# Mutating a nanobody against an Azospirillum response regulator

The target was a response regulator from Azospirillum.

Target sequence: MSTVMVVEHDAVLRARMADALRKAGFDVEEVAGGQAALARLNEGVCPALILLGLNLQDPGMNGWEFRAALLQDPDLAHMPVCVVIDAGTEEETAERLCAAGVLRHPVKDAQLVRMAHRCAGHAAPDDDGA

Starting nanobody: EVQLVESGGGLVQPGGSLRLSCAASGRISSNGFMGWYRQAPGKGRELVAGIILGDGTTGYADSVKGRFTISRDNAKNTLYLQMNSLRPEDTAVYYCAFLSYKRRGGRILIQTYWGQGTLVTVSS

Predicted complex (target, then binder):
Amino acid sequence: MSTVMVVEHDAVLRARMADALRKAGFDVEEVAGGQAALARLNEGVCPALILLGLNLQDPGMNGWEFRAALLQDPDLAHMPVCVVIDAGTEEETAERLCAAGVLRHPVKDAQLVRMAHRCAGHAAPDDDGA
Amino acid sequence: EVQLVESGGGLVQPGGSLRLSCAASGRISSNGFMGWYRQAPGKGRELVAGIILGDGTTGYADSVKGRFTISRDNAKNTLYLQMNSLRPEDTAVYYCAFLSYKRRGGRILIQTYWGQGTLVTVSS
Repeated sequence: MSTVMVVEHDAVLRARMADALRKAGFDVEEVAGGQAALARLNEGVCPALILLGLNLQDPGMNGWEFRAALLQDPDLAHMPVCVVIDAGTEEETAERLCAAGVLRHPVKDAQLVRMAHRCAGHAAPDDDGA
Repeated sequence: EVQLVESGGGLVQPGGSLRLSCAASGRISSNGFMGWYRQAPGKGRELVAGIILGDGTTGYADSVKGRFTISRDNAKNTLYLQMNSLRPEDTAVYYCAFLSYKRRGGRILIQTYWGQGTLVTVSS
């Protein structure tokens, strides 16, 4: 059972994304921001994918600060991170941030689930149909 | 030890431009986060622009997108904020910050360094 960590300050959006992933068979670790995300990682949670909302105005550690923290830690730098961006965010900026991909709001449940499957452990089989 | 010194603030008319500089002394890692924060009177401090040092990725608050540009000169160890089309609501003390992340005993710890601030006043 693969875990997806959803880092998103907006409680309604966070719950919607978590529900879609749980219906698809994932365990989901919901956190509201970067500090809580780091705390869970430090406690040993090992997600197959981190879905990271990027908003500089989030209170506390925002997604940009969190992304930078992951890159400094050799044990965490390899974690697949998919950034979730607003429509106004430039595509070039989003492409520089991604390790696993970029999702743009409004995120459809199917896009979210496909990204999670891609990252979560279908890597050993190299095909989409198996 | 890291010290950050901001400069470039001042009085400017609406529609004008300013460029803020943040000179860093000491060692800035190739990874980490630097940002420009601002604090208007009676309000909390907010991040307006940031850059991830490892890959150069930048981001902006919605209120400043298209008007402000963050950049870095690695040779001079200096962070810049180009502020164009300034508005009265941009009036604030602007702070440069560096967030360094270190692993200690399996935990990620955050060390934050702040500059002293530089005042930007946008007024007729």

All structures and outcomes described here were predicted by a model, and none was measured in an experiment.

## I to V at position 108

Changing the binder's I to V at position 108 left predicted binding about the same, so the starting design was kept. In CDR3, I108 had rested against target L38, D73 and L76, with a backbone hydrogen bond to target N42. Valine, one carbon smaller, only grazed N42 and D73, yet the looser fit carried no evident cost.

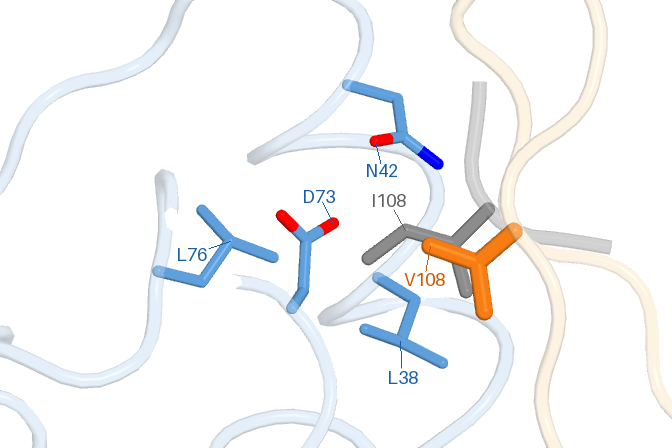
I to V at position 108, with the old side chain gray, the new one orange, and target L38, N42, D73 and L76 blue. Here and below, any dashes link polar atoms that lie close in one sampled model; only those that persist from model to model count as bonds in the text.

## F to L at position 33 and G to R at position 50

The variant with F to L at position 33 and G to R at position 50 came out far behind in the prediction. In CDR1, F33 had covered the target's helical residues W64, E65 and A68, while G50 in CDR2 had no consistent partner. The model could not place the variant reliably. Arginine may have been too bulky, but neither mutation was tested alone.

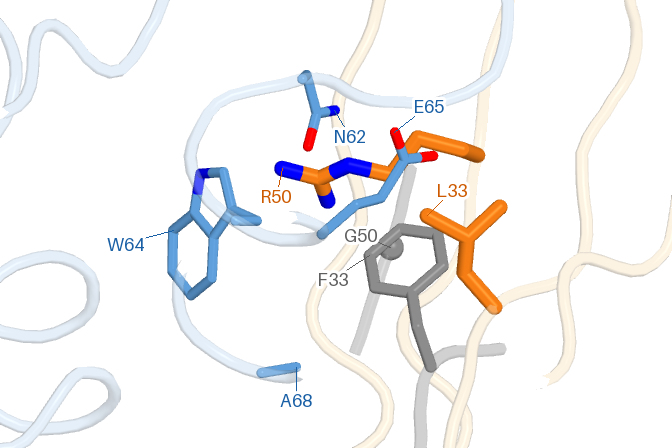
F to L at position 33 and G to R at position 50, with target N62, W64, E65 and A68.

## L to G at position 99

Predicted affinity decreased with L to G at position 99. This CDR3 leucine had lain against target E65, and without it the model found no dependable binding arrangement. Glycine has no side chain to pack, so it may have left a gap or loosened the loop.

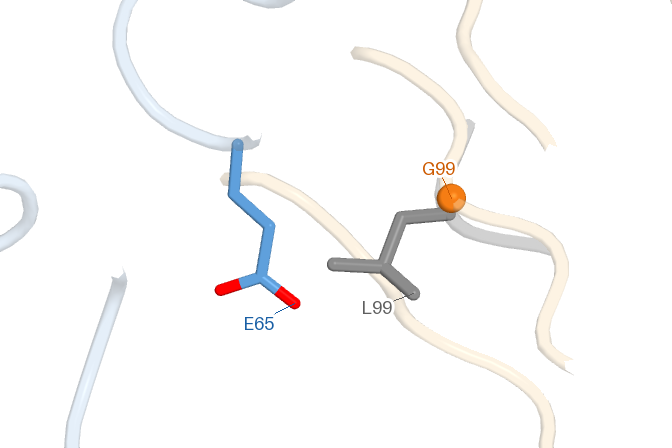
L to G at position 99, beside target E65.

## G to L at position 32 and L to A at position 99

Combining G to L at position 32 with L to A at position 99 made the nanobody less likely to bind, by the model. G32 in CDR1 had only brushed target A68 and Q72, and the variant's contacts were too uncertain to read. Shortening the side chain facing target E65 could explain both this result and the previous one, although the new leucine may also have contributed.

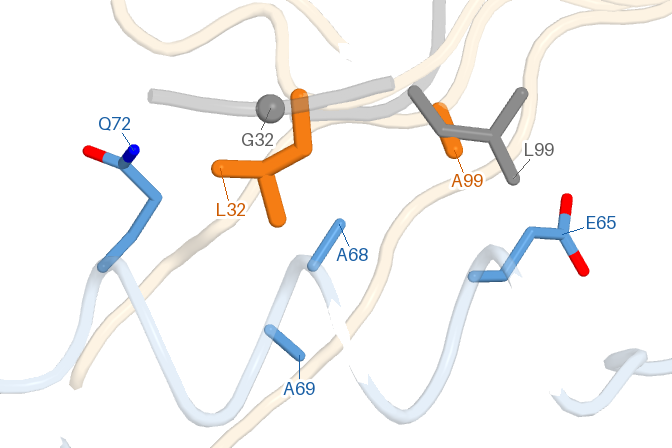
G to L at position 32 and L to A at position 99, with target E65, A68, A69 and Q72.

## T to I at position 57

With T to I at position 57, the variant came out level in the prediction and was not kept. Both side chains at this CDR2 position lay against target W64, R96 and L97. Both also branch close to the backbone, and this largely nonpolar patch appeared to accept either.

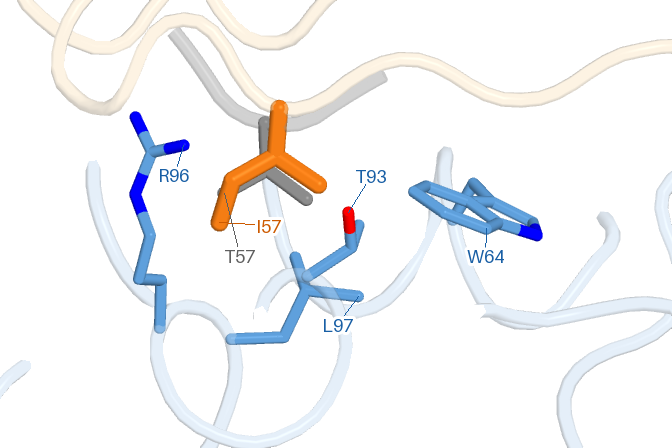
T to I at position 57, among target W64, T93, R96 and L97.

## I to K at position 108

Predicted binding was weaker after I to K at position 108. The binder's isoleucine had touched target L38, D73 and L76, whereas the lysine variant had no trustworthy placement. Since valine had been tolerated, the two target leucines probably suited a nonpolar neighbor better than a charged one, despite the acidic D73 nearby.

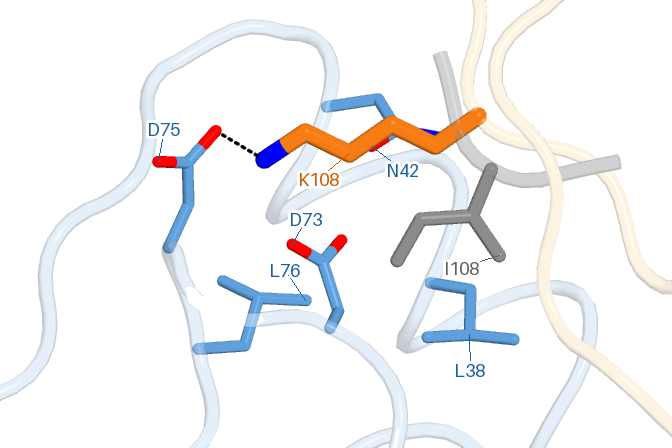
I to K at position 108, with target L38, N42, D73, D75 and L76.

## I to Q at position 52 and R to G at position 107

Together, I to Q at position 52 and R to G at position 107 decreased predicted affinity. Binder I52 had sat against target A68, while binder R107 had just reached target N42. No reliable complex emerged. A polar amide may have matched the alanine poorly, or glycine may have made CDR3 too flexible.

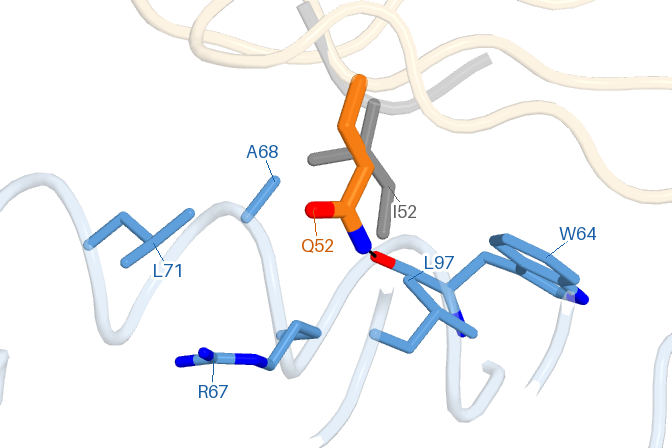
I to Q at position 52, with target W64, A68, L71 and L97.

## G to R at position 59

Mutating G to R at position 59 made predicted binding much weaker. This CDR2 glycine had made glancing contact with target L56 and W64, and the model could not settle where the variant sat. A long, charged side chain was probably hard to accommodate beside those hydrophobic residues.

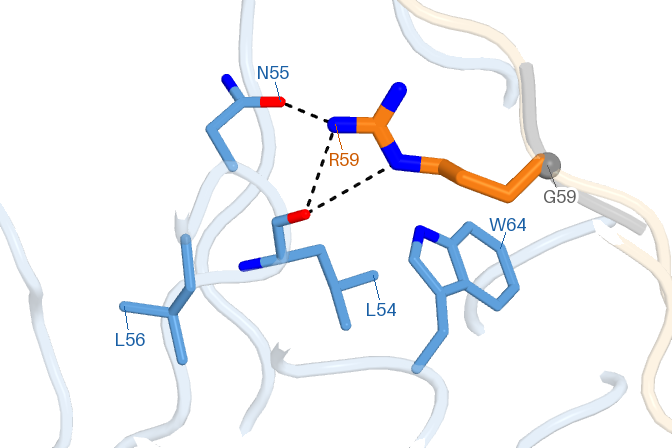
G to R at position 59, near target L54, N55, L56 and W64.

## I to V at position 52

Predicted affinity hardly moved with I to V at position 52, leaving the starting nanobody as the best design so far. Valine kept the contact with target A68 and added target W64, suggesting that a smaller hydrophobic residue sufficed. Elsewhere, binder Y101 gained packing against target E65, but binder Y37 lost its hydrogen bond to that residue, and binder I108 lost its hold on target N42 and L76.

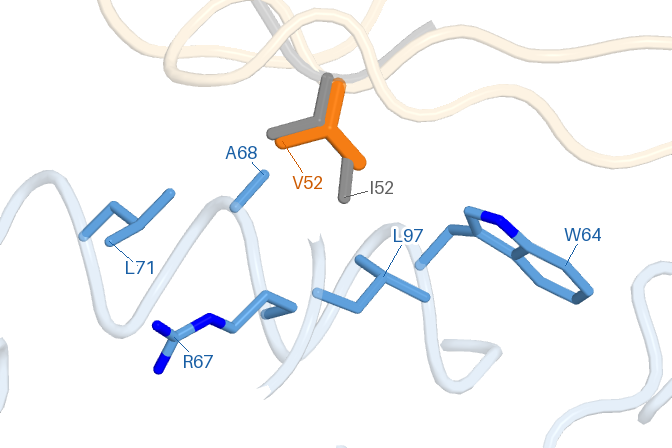
I to V at position 52, with target W64, A68, L71 and L97.

## G to A at position 32

The variant with G to A at position 32 came out ahead in the prediction and became the best design so far. The contacts did not explain why: glycine had skimmed target A68 and Q72, alanine skimmed only Q72, and binder R103 lost a salt bridge to target D75. Alanine restricts backbone motion, so it may have steadied CDR1.

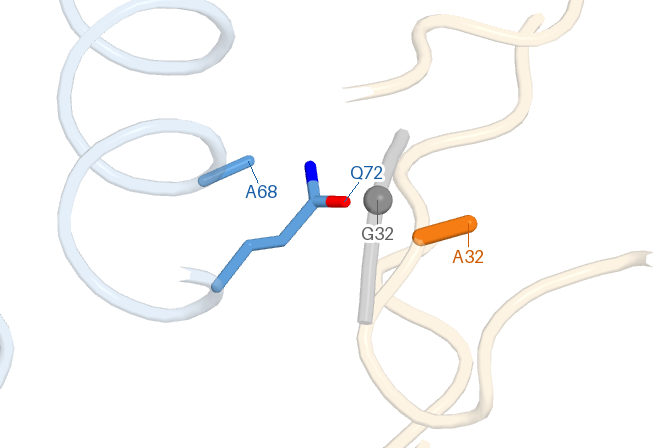
G to A at position 32, beside target A68 and Q72.

## D to L at position 55 and Y to F at position 101

Predicted binding grew stronger with D to L at position 55 and Y to F at position 101, and both were carried forward alongside A32. In CDR2, D55 had scarcely reached target R96, whereas leucine settled against target L71 and L97, a natural hydrophobic match. Binder T57 also gained a hydrogen bond to the backbone of target R96, while binder K65 lost one to target G88.

In the A32 design, binder Y101 had hydrogen bonded with target Q72 and D73. Phenylalanine, lacking the hydroxyl, lay along target A68, A69 and Q72 instead. Either mutation, or both, could have produced the gain.

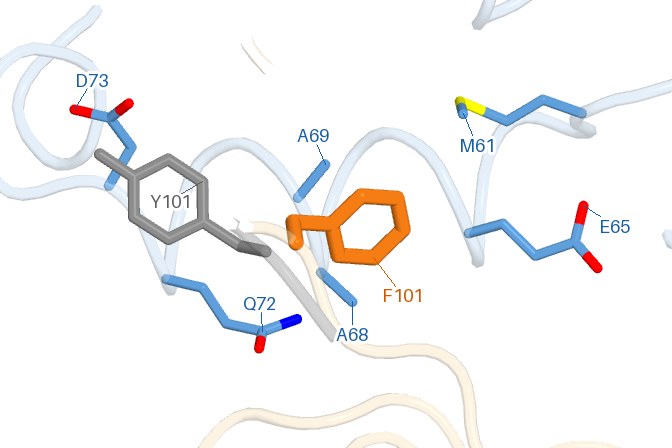
Y to F at position 101, with target A68, A69, Q72 and D73.

## R to K at position 103

Swapping R to K at position 103 made no clear difference to predicted affinity, and arginine stayed. Both residues formed salt bridges from CDR3 to target D73 and D75, with lysine also packing against D73. Positive charge seemed to matter more to this acidic loop than side chain shape.

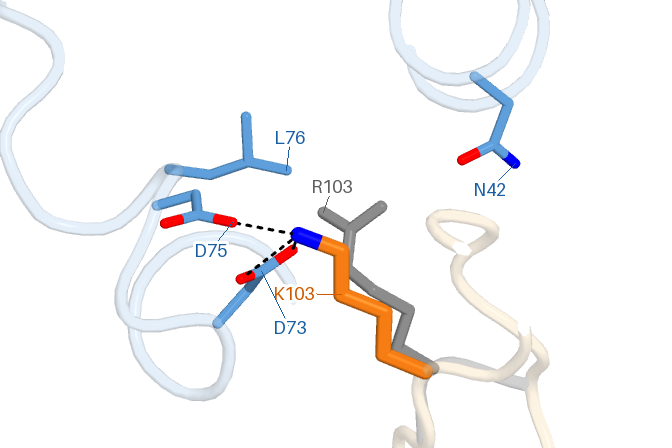
R to K at position 103, with target N42, D73, D75 and L76.

## G to S at position 50 and G to F at position 106

By the model, G to S at position 50 with G to F at position 106 made the nanobody far less likely to bind. The contacts changed too little to explain this. Binder position 50 added a faint contact with target W64 to one with L56, position 106 still only brushed target N42, and binder L55 lost its packing against target L71. Both variants replacing G50 had fared very poorly, which cast suspicion on that position without isolating it.

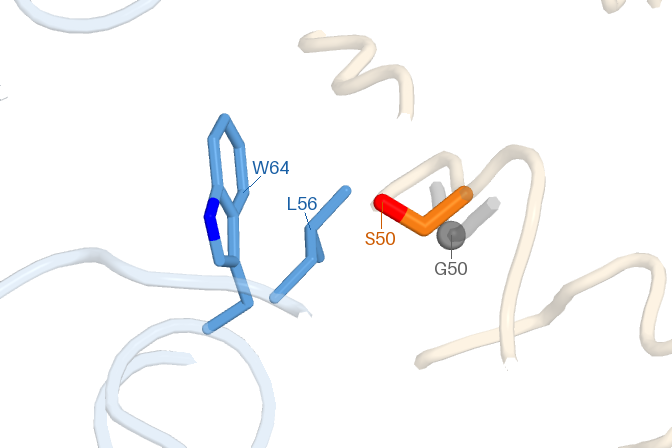
G to S at position 50, beside target L56 and W64.

## F to N at position 33 and L to I at position 55

The pairing of F to N at position 33 and L to I at position 55 roughly tied with the best design so far in the prediction and was set aside. Asparagine met target A68 instead of W64 and E65, and isoleucine only skimmed the target leucines that L55 had pressed against. New contacts, including binder L47 with target E65 and binder F101 with target L76, may have compensated.

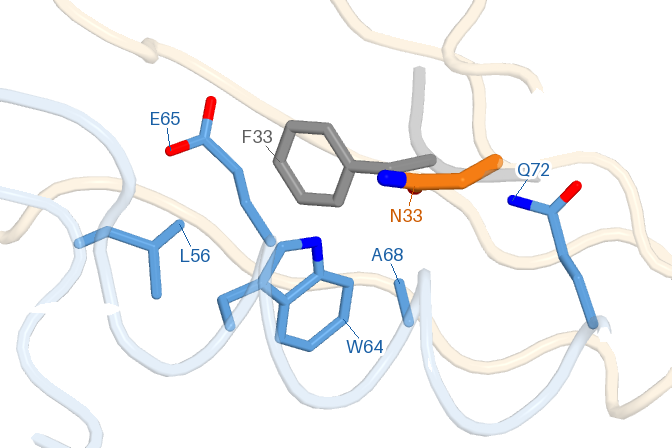
F to N at position 33, with target W64, E65 and A68.

## G to R at position 59, on the updated design

Tried in the presence of A32, L55 and F101, G to R at position 59 decreased predicted affinity. Arginine lay against target W64, which glycine had merely grazed, but binder framework residues L47 and A61 lost their respective contacts with target L56 and Q57. Its bulk may have pushed that target loop away.

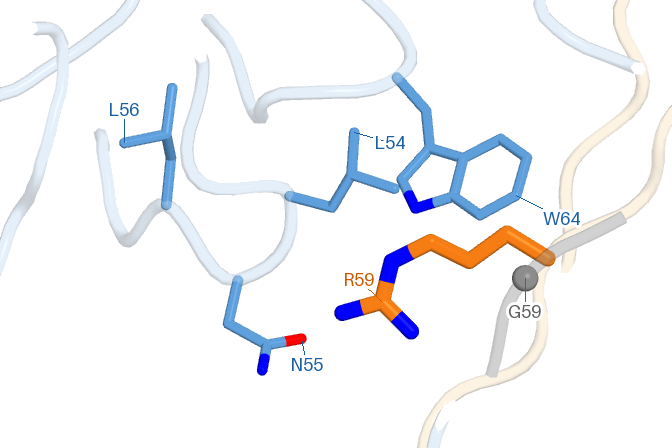
G to R at position 59, with target L54, N55, L56 and W64.

## T to I at position 57 and F to K at position 101

Predicted affinity increased with T to I at position 57 and F to K at position 101, making this the best design so far. Lysine gave up phenylalanine's contacts with target A68 and A69, but formed a salt bridge with target D73 and a backbone hydrogen bond to Q72. Isoleucine stayed against target W64, R96 and L97, losing the T93 contact and the hydrogen bond to R96. Binder L55 traded its leucine contacts for a backbone hydrogen bond to target R96, and binder K65 regained its bond to target G88.

Because the mutation at position 57 had been neutral alone, the new charge pair was a plausible cause, though that earlier test used a different background.

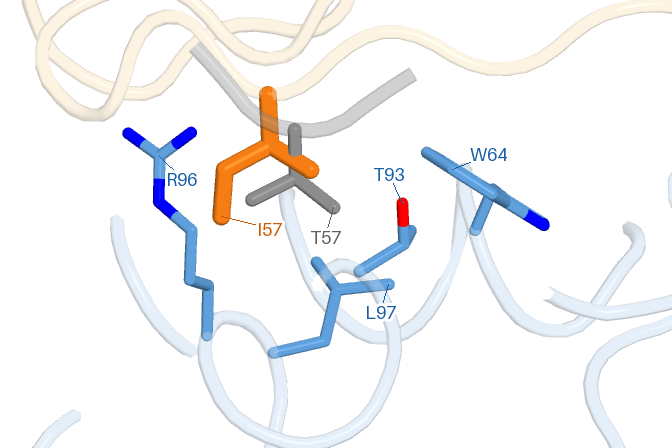
T to I at position 57, with target W64, T93, R96 and L97.

## F to Y at position 33

The variant with F to Y at position 33 came out behind in the prediction and was dropped. The ring kept its contact with target E65 but exchanged W64 for A68, while binder N31 gained target Q72. Losing W64 was not a sufficient explanation, since the asparagine variant had lost it too. The added hydroxyl may have made the ring harder to fit.

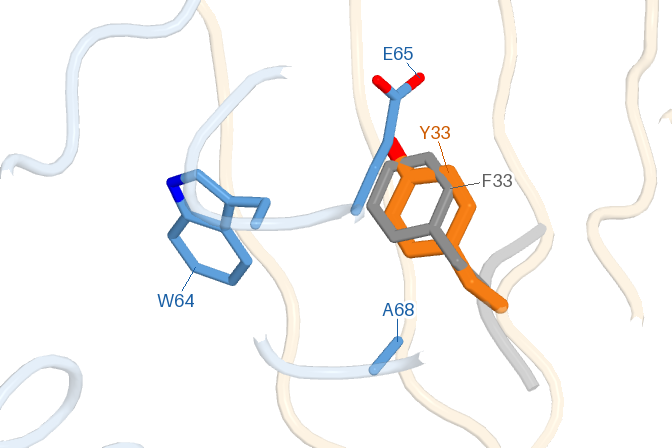
F to Y at position 33, beside target W64, E65 and A68.

## The final design

The best design overall carried G to A at position 32, D to L at position 55, T to I at position 57 and Y to K at position 101. Its predicted binding was far stronger than the starting nanobody's, and the model had moderate confidence in its interface.

Final sequence: EVQLVESGGGLVQPGGSLRLSCAASGRISSNAFMGWYRQAPGKGRELVAGIILGLGITGYADSVKGRFTISRDNAKNTLYLQMNSLRPEDTAVYYCAFLSKKRRGGRILIQTYWGQGTLVTVSS

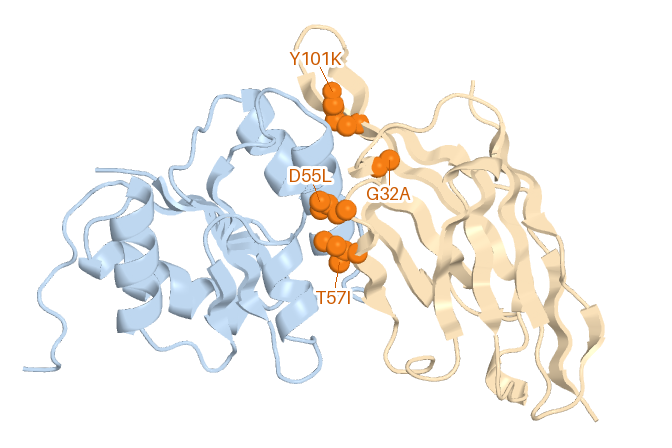
The final complex, with the target pale blue, the binder pale orange and the side chains that differ from the start as orange spheres.

## What this target wants from a binder

The predictions favored mostly nonpolar side chains over the target's helices. Binder F33, I52, I57 and L99 covered target W64, E65, A68 and L97, with binder Y37 hydrogen bonding to E65, while binder I108 and I110 covered the patch around target L38. Valine was tolerated at binder positions 52 and 108. Alanine was favored at 32, and leucine at 55 as part of a pair.

Opposite target D73 and D75, the favored designs carried positive charge: lysine at binder position 101, and arginine or lysine at 103.

The predictions disfavored arginine at binder position 59, lysine at 108, tyrosine at 33 and a shortened side chain at 99. On the less direct evidence of paired mutations, they also favored keeping glycine at 50 and avoiding glutamine at 52.